Tuning a minibinder against tRNA pseudouridine synthase B

The target is tRNA pseudouridine synthase B from Bacillales, or a domain of it: MTIHGIIPVRKAPGMTSHDVVARIRKLTGQRRVGHTGTLDPDVEGVLPVCLGQATRIVEYIQELPKQYLGTMVLGRSTDTEDASGEVLEDRPVDRIDPAIVNEVFQRFHGTITQVPPMFSAVRVKGKRLYELAREGKEVKRPSRQVTIYRLRATRIQPEGPYPEVDFDVTCSRGTYVRTLCVDIGKALGYPAHMARLIRVKSGPFVLEDAVTLEELAEVAADGRWDEVLHPIDAVLGHLPAVVVSGRAESGVLNGQPLECDPVDGCDWEGRLIRVYGDTHGFCGIYRLNDDGVALAEKVFRNG

The starting binder has 71 residues: MDERERELEELAKELIKLYRELYPDFDGEEHVEKFEIPELGVKVLILVGGGEVSVYVTDISGDTDVYWDLE

Structure prediction before any mutation:
Amino acid sequence: MTIHGIIPVRKAPGMTSHDVVARIRKLTGQRRVGHTGTLDPDVEGVLPVCLGQATRIVEYIQELPKQYLGTMVLGRSTDTEDASGEVLEDRPVDRIDPAIVNEVFQRFHGTITQVPPMFSAVRVKGKRLYELAREGKEVKRPSRQVTIYRLRATRIQPEGPYPEVDFDVTCSRGTYVRTLCVDIGKALGYPAHMARLIRVKSGPFVLEDAVTLEELAEVAADGRWDEVLHPIDAVLGHLPAVVVSGRAESGVLNGQPLECDPVDGCDWEGRLIRVYGDTHGFCGIYRLNDDGVALAEKVFRNG
Amino acid sequence: MDERERELEELAKELIKLYRELYPDFDGEEHVEKFEIPELGVKVLILVGGGEVSVYVTDISGDTDVYWDLE
């Protein structure tokens, strides 16, 4: 029996995101399993994993905000920007002022520009990379914008020689938290690196509700998948909902255009909506245009 | 497996090979690429991070997709 849905996994440190997916493929005996946004091997936290039909919504989960708890260290920088790298600069600190730390943290709210780490290549248009690589051309990396929705120092250990600041950050996809730590250090006047990081939220999924691979092995042995599966539309709650019935419901399930009223308070062009049927339940994701018509983006039928 | 799904699978394998060659030692946080290939009628999502490349290839209609993260 094919399993469909989303499992928020608590990835242990020392595993790749692919290791998690491979383990779930083995436990379920199915190939259609994918993760929704990479966690480094040394990073623990929430990794939503899509199964079956849910793999068709990975891009929507990947786009959602993330929340991290971390620790930064002042007085040392490293070539990886985290504790695993070689020390580049070592300037012990006598003491930091917690009030100044909090003041500097406030400067990093909102849209900021990051220069990715040395080995990162950020693309404005991925099609261009594909085209250039097929032509054998080199590609140049740009800086990028990310959004910090919330950043708080949760604990400040101010005494030298290497003060520590624990922090809580909620940020947009693609935010480099280790680079954020380095940049905060620069604003404070010190070299810095990221010592620890845990992803505590990915979209709607929180660490408290995430399951370990050990727990999933027990679930699989007992066939108790319904206890850990989330429905496909669990990640779409931020999208407006439209309910259809009868002929309109059949049309939506076949991917036909849907006439619908504009959604109040939003831009109409390009807006995504989730569509439900009276009989079918969640039918799919549609995109509005300005003329009161929505076109199918993804449709979910019984298989 | 239908013919379209096999076609998308082969494309995903090519993209994985390409992106591993472009980012052979990538060990930073996630790098994401999203684009369309209209000539092939597909949308592509690439996740690069933690020494891994993951590729999702989807029909522009959104009815068929393939996830690939191996080899």

The site mixes charged helices with exposed backbone along target residues V33 to T38. The binder lays its strands against that stretch and the target helix carrying R56, E59, Q62 and E63, while its loops reach the target's H18, Y176 and R301. Every structure here is predicted, and every binding outcome is inferred from those predictions rather than measured.

Each round changes the binder and is compared with the running best. Round 1 tries E30K, E33Q and E36G. Loop residue E30 rests against target G37 and T38, hydrogen bonding to the T38 backbone, while the two first-strand glutamates have no lasting contact. Computed binding goes down, and no reliable pose emerges. Lysine probably cannot replace glutamate as a hydrogen bond acceptor, though glycine could also loosen the strand.

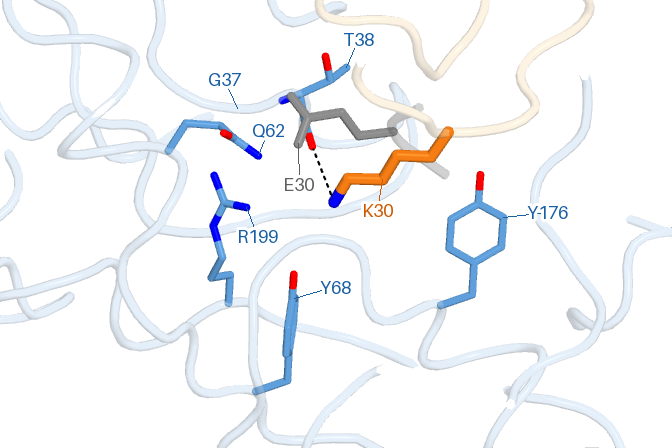
E30K, old side chain gray and new orange, with target G37, T38 and Y176 in blue. Dashes in these pictures mark polar contacts in a single prediction; the text follows the consensus of the predictions, so the two can differ.

Round 2 pairs E52K with Y56L in the third strand. E52 hydrogen bonds to the target backbone at S17 and H18, and Y56 does so at H35. Computed binding falls, leaving the placement uncertain. Neither new side chain accepts hydrogen bonds, so either could be responsible.

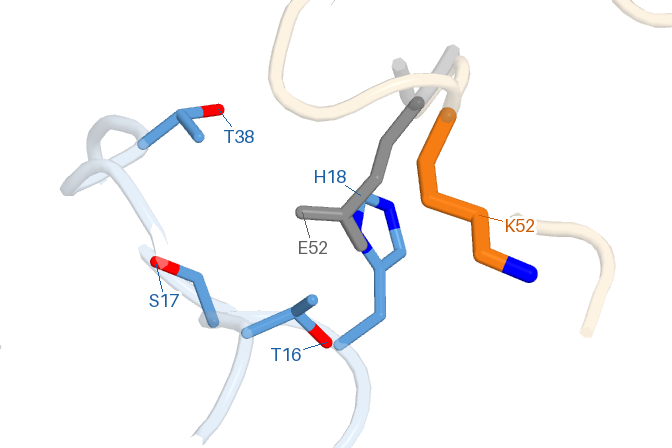
E52K beside target T16, S17, H18 and T38.

In round 3, F26Y alters a loop residue grazing target Y176, and K34R a strand residue salt-bridged to target E59 and E63. Computed binding holds about level, so neither is kept. R34 retains E63 and bonds to Q62, but sits near the target's positive R173, perhaps cancelling any gain.

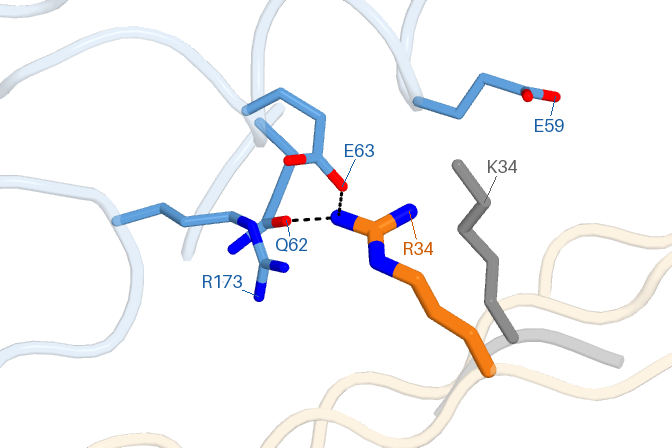
K34R among target E59, Q62, E63 and R173.

Round 4 combines F26I, E33W and L70E. F26 brushes target Y176, E33 has no steady partner, and L70, in the tail, leans on target H18. The result is lower computed binding. Neither I26 nor W33 engages the target, and the E70 backbone bonds to H18. These contacts do not clearly explain the drop.

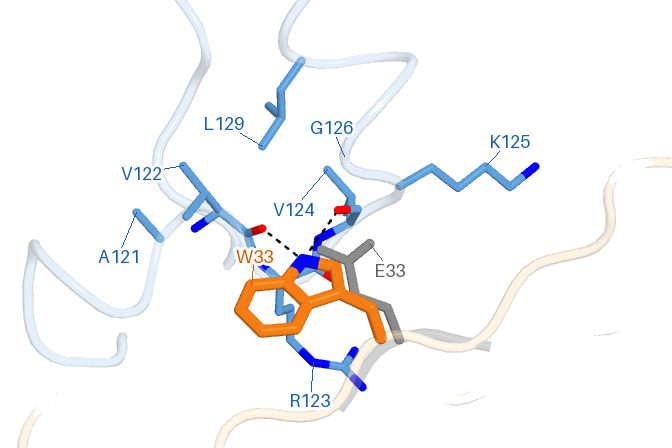
E33W with target residues A121 to G126 and L129.

Round 5 brings L15P, E30K and L45K. Helical L15 has no steady target contact, E30 holds target T38, and second-strand L45 lies against target E59. Computed binding goes down sharply, with no dependable pose. Proline may break the helix, compounding any damage from the lysines.

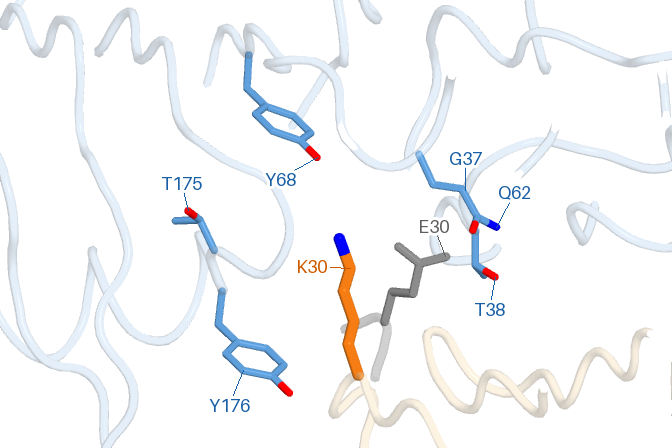
E30K near target G37, T38, T175 and Y176.

Round 6 makes E5L and L22R in the helix and E36Q in the first strand, all at positions without steady target contacts. Computed binding drops. The binder shifts, Q36 skims target A133, and binder K34 loses its salt bridge to E59, suggesting that changes outside the interface can disturb it indirectly.

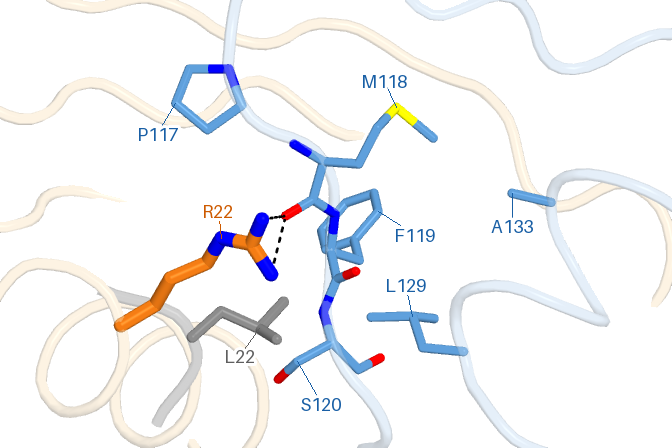
L22R with target P117 to S120, L129 and A133.

Round 7 joins L18V, at a helix position touching target Y130, with E30K, at the contact with target T38. Down goes computed binding, again without a trustworthy pose. E30K is common to three such results, which casts suspicion on it, although it has never appeared alone.

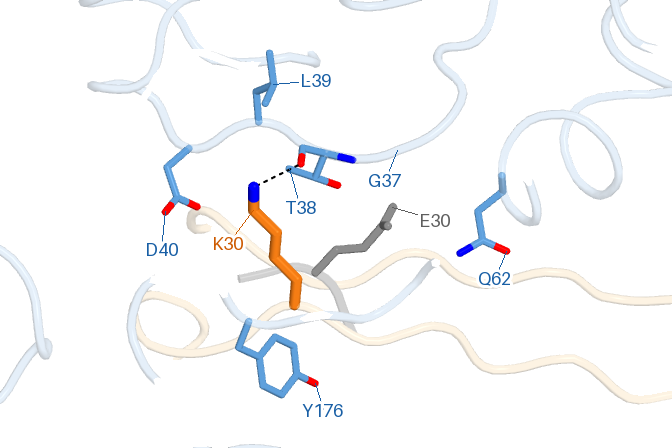
E30K alongside target G37 to D40, Q62 and Y176.

Round 8 tries F35Q, K43N and L45E in the strands. F35 has no steady partner, K43 pairs with target E297, and L45 touches target E59. Computed binding plunges, and the pose is unresolved. Removing a positive charge and adding a negative one beside these glutamates plausibly causes repulsion.

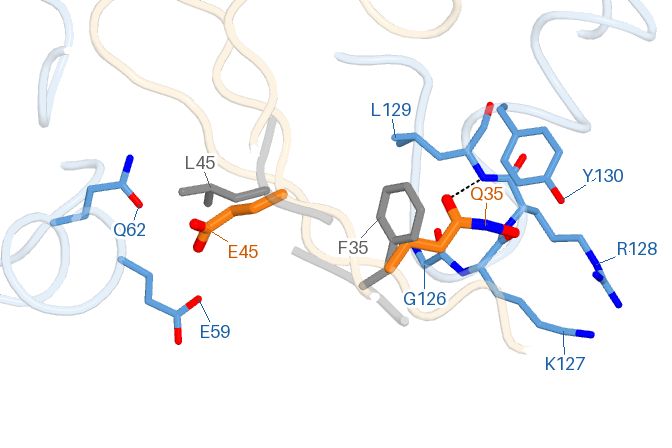
F35Q and L45E with target E59, Q62 and G126 to Y130.

Round 9 tests L47M and L70E, replacing a second-strand leucine against target Q62 and the tail leucine against target H18. Computed binding goes up, making this the running best. M47 now lies on target H35, while the backbones of binder E70 and G50 bond to H18 and D40 respectively. Salt bridges to target E59 and E297 are lost. Flexible methionine may fit better here, but its contribution cannot be separated from that of L70E.

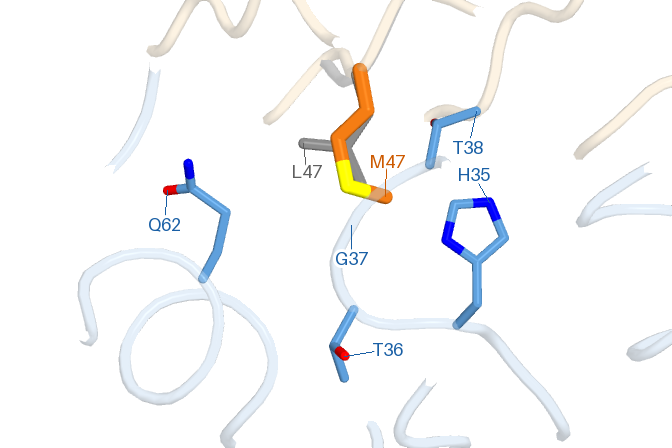
L47M beside target H35 to T38 and Q62.

In round 10 the changes are L11F, at a helix position without steady contact, and E71K, at the terminal residue brushing target H18. Computed binding is essentially unchanged, and the running best stands. K71 gains a salt bridge to target D19, but the pose moves and binder F26 and H31 leave P117, possibly an even trade.

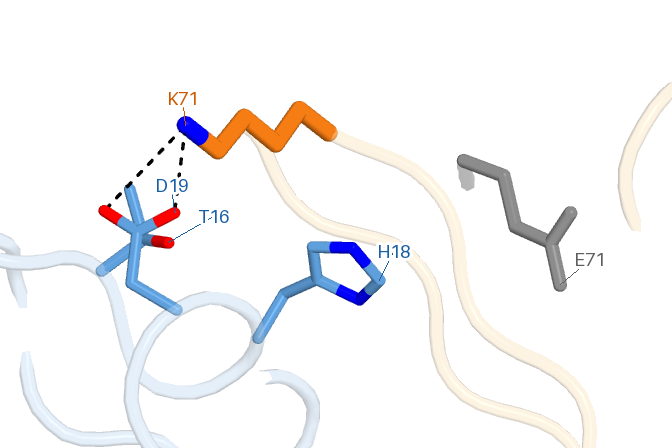
E71K with target T16, H18 and D19, the old binder overlaid on the new pose.

Round 11 combines L18E and D63F. L18 touches target Y130, and loop residue D63 forms salt bridges with target R56 and R301. Computed binding rises, and both changes carry forward. In a shifted pose, E18 meets target L129, while F63 settles against N254, G255, V299 and R301. Binder E5 and K43 also form salt bridges to R32 and E297 respectively. The ring may bury enough surface to outweigh aspartate's lost charge pairs, though L18E could contribute too.

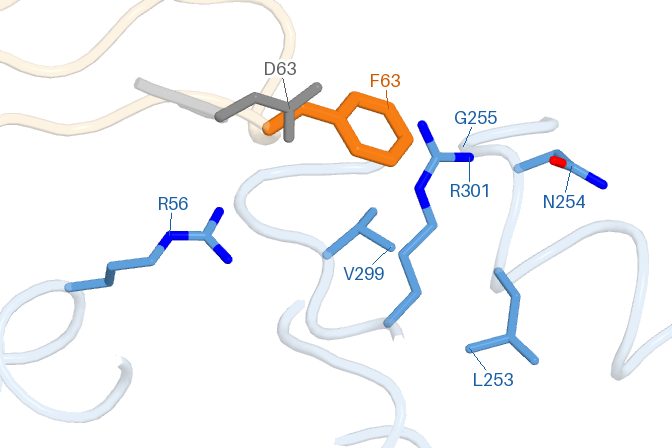
D63F among target R56, N254, G255, V299 and R301.

Round 12 makes E33F, F35Q and E52N. Of these strand residues, only E52 has a steady contact, with target H18. Computed binding declines. N52 still touches H18, but the binder moves and its E70 loses a salt bridge to target R31. Losing the charge at 52 may matter, as may altering the first strand.

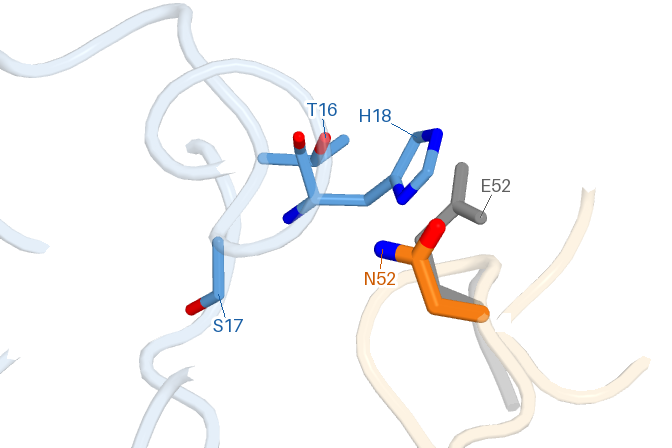
E52N next to target T16, S17 and H18.

Round 13 pairs H31W with Y67G. First-strand H31 hydrogen bonds to target R144 and Y176, while fourth-strand Y67 covers target V33, G34 and V58 and bonds to the H35 backbone. This sends computed binding down. W31 lies against target F119 and R144 without histidine's bonds, and G67 has no lasting contact. Lost hydrogen bonds and the gap left by tyrosine are both plausible causes.

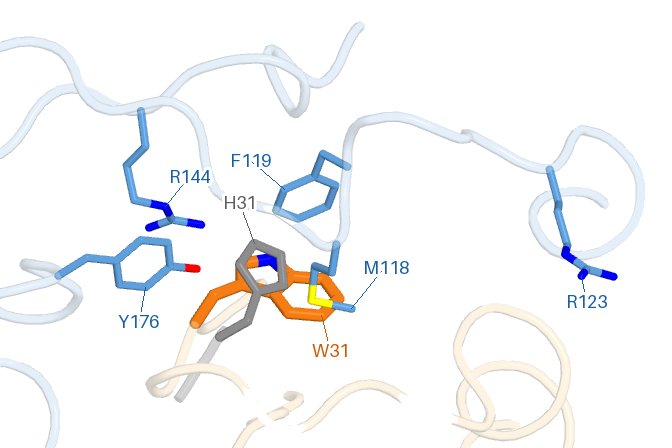
H31W with target F119, R144 and Y176.

Round 14 tries L22W and E29Y. L22 grazes target K125, and loop residue E29 touches target Y176 and pairs with R178. There is little movement in computed binding, and neither change stays. W22 rests on K125, and Y29 swaps the salt bridge for a hydrogen bond to target E81, so gains and losses may balance.

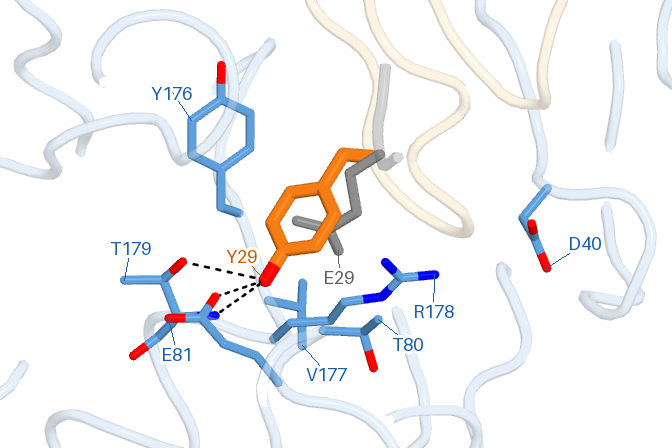
E29Y near target E81, Y176 and R178.

Round 15 brings D27Y, K43R and G50V. Loop residues D27 and G50 only skim the target around D40, and K43 pairs with target E297. Computed binding goes up, and all three join the running best. Y27 lies against target T80 and P117 and bonds to the M118 backbone, V50 meets P41, and R43 bridges both E59 and E297, despite the target's nearby K298. Fuller packing and added charge pairing could each help.

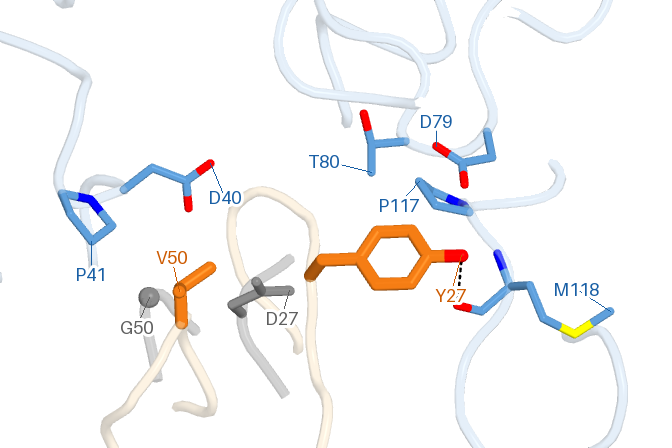
D27Y and G50V with target D40, P41, T80, P117 and M118.

Round 16 tests E18P, D65S and E70Q. E18 brushes target Y130, fourth-strand D65 pairs with target R56 and K298, and E70 pairs with target R25. Computed binding decreases. S65 still touches R56 and Q70 grazes R25, but their salt bridges are gone, and binder Y27 loses P117 and M118. The missing charges probably hurt, and proline may distort the helix.

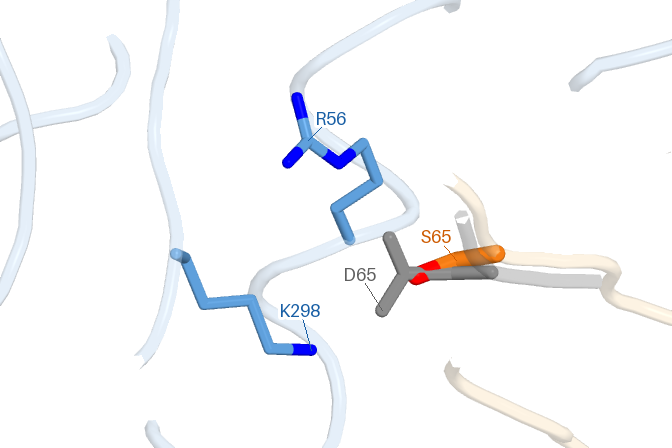
D65S beside target R56 and K298.

Round 17 combines L15I, at a helix position without steady contact, and R43F, at the partner of target E59 and E297. Computed binding goes down. I15 reaches target L129, but F43 finds no partner, and binder E33 loses a salt bridge to R134. The loss of arginine beside an acidic patch is a likely cause.

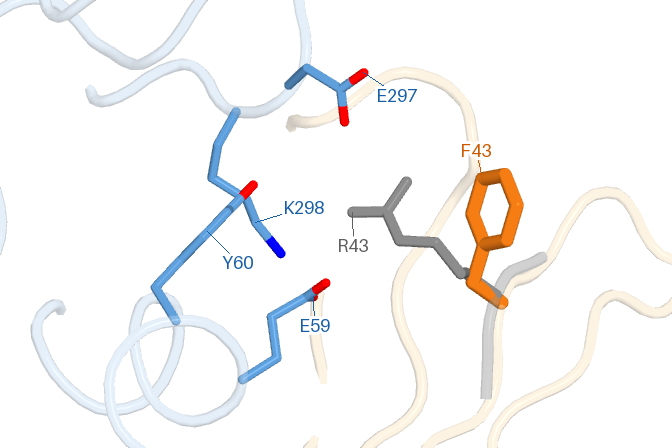
R43F with target E59, Y60, E297 and K298.

The overall best comes from round 15 and carries L18E, D27Y, K43R, L47M, G50V, D63F and L70E. Its computed binding is far above the start's, and its interface is predicted with confidence.

Its sequence is: MDERERELEELAKELIKEYRELYPDFYGEEHVEKFEIPELGVRVLIMVGVGEVSVYVTDISGFTDVYWDEE

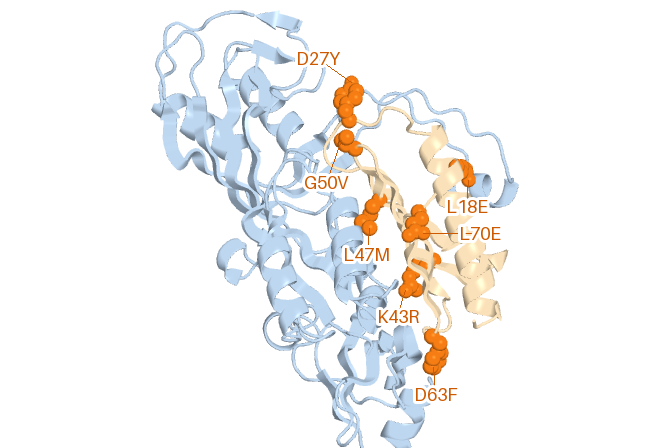
The final complex, target pale blue and binder pale orange, with side chains that differ from the start as orange spheres.

The predictions favor a binder that hydrogen bonds to this target's exposed backbone, using glutamates at binder positions 29, 30 and 52 and tyrosines at 27, 56 and 67. They also favor nonpolar packing: an aromatic ring at 63 against target V299 and R301, methionine at 47 on H35, valine at 50 on P41, and leucine at 45 on E59. Preferred charges complement the target locally, with a positive side chain at 43 for E59 and E297, and acids at 65, 69 and 70 for R56, K298 and R25.

Since the changes come in groups, each preference is an inference. On that footing, the predictions argue against lysine at binder positions 30 or 52, either charge at 45, a neutral residue at 43, stripping the tyrosines from 56 or 67, and proline in the helix.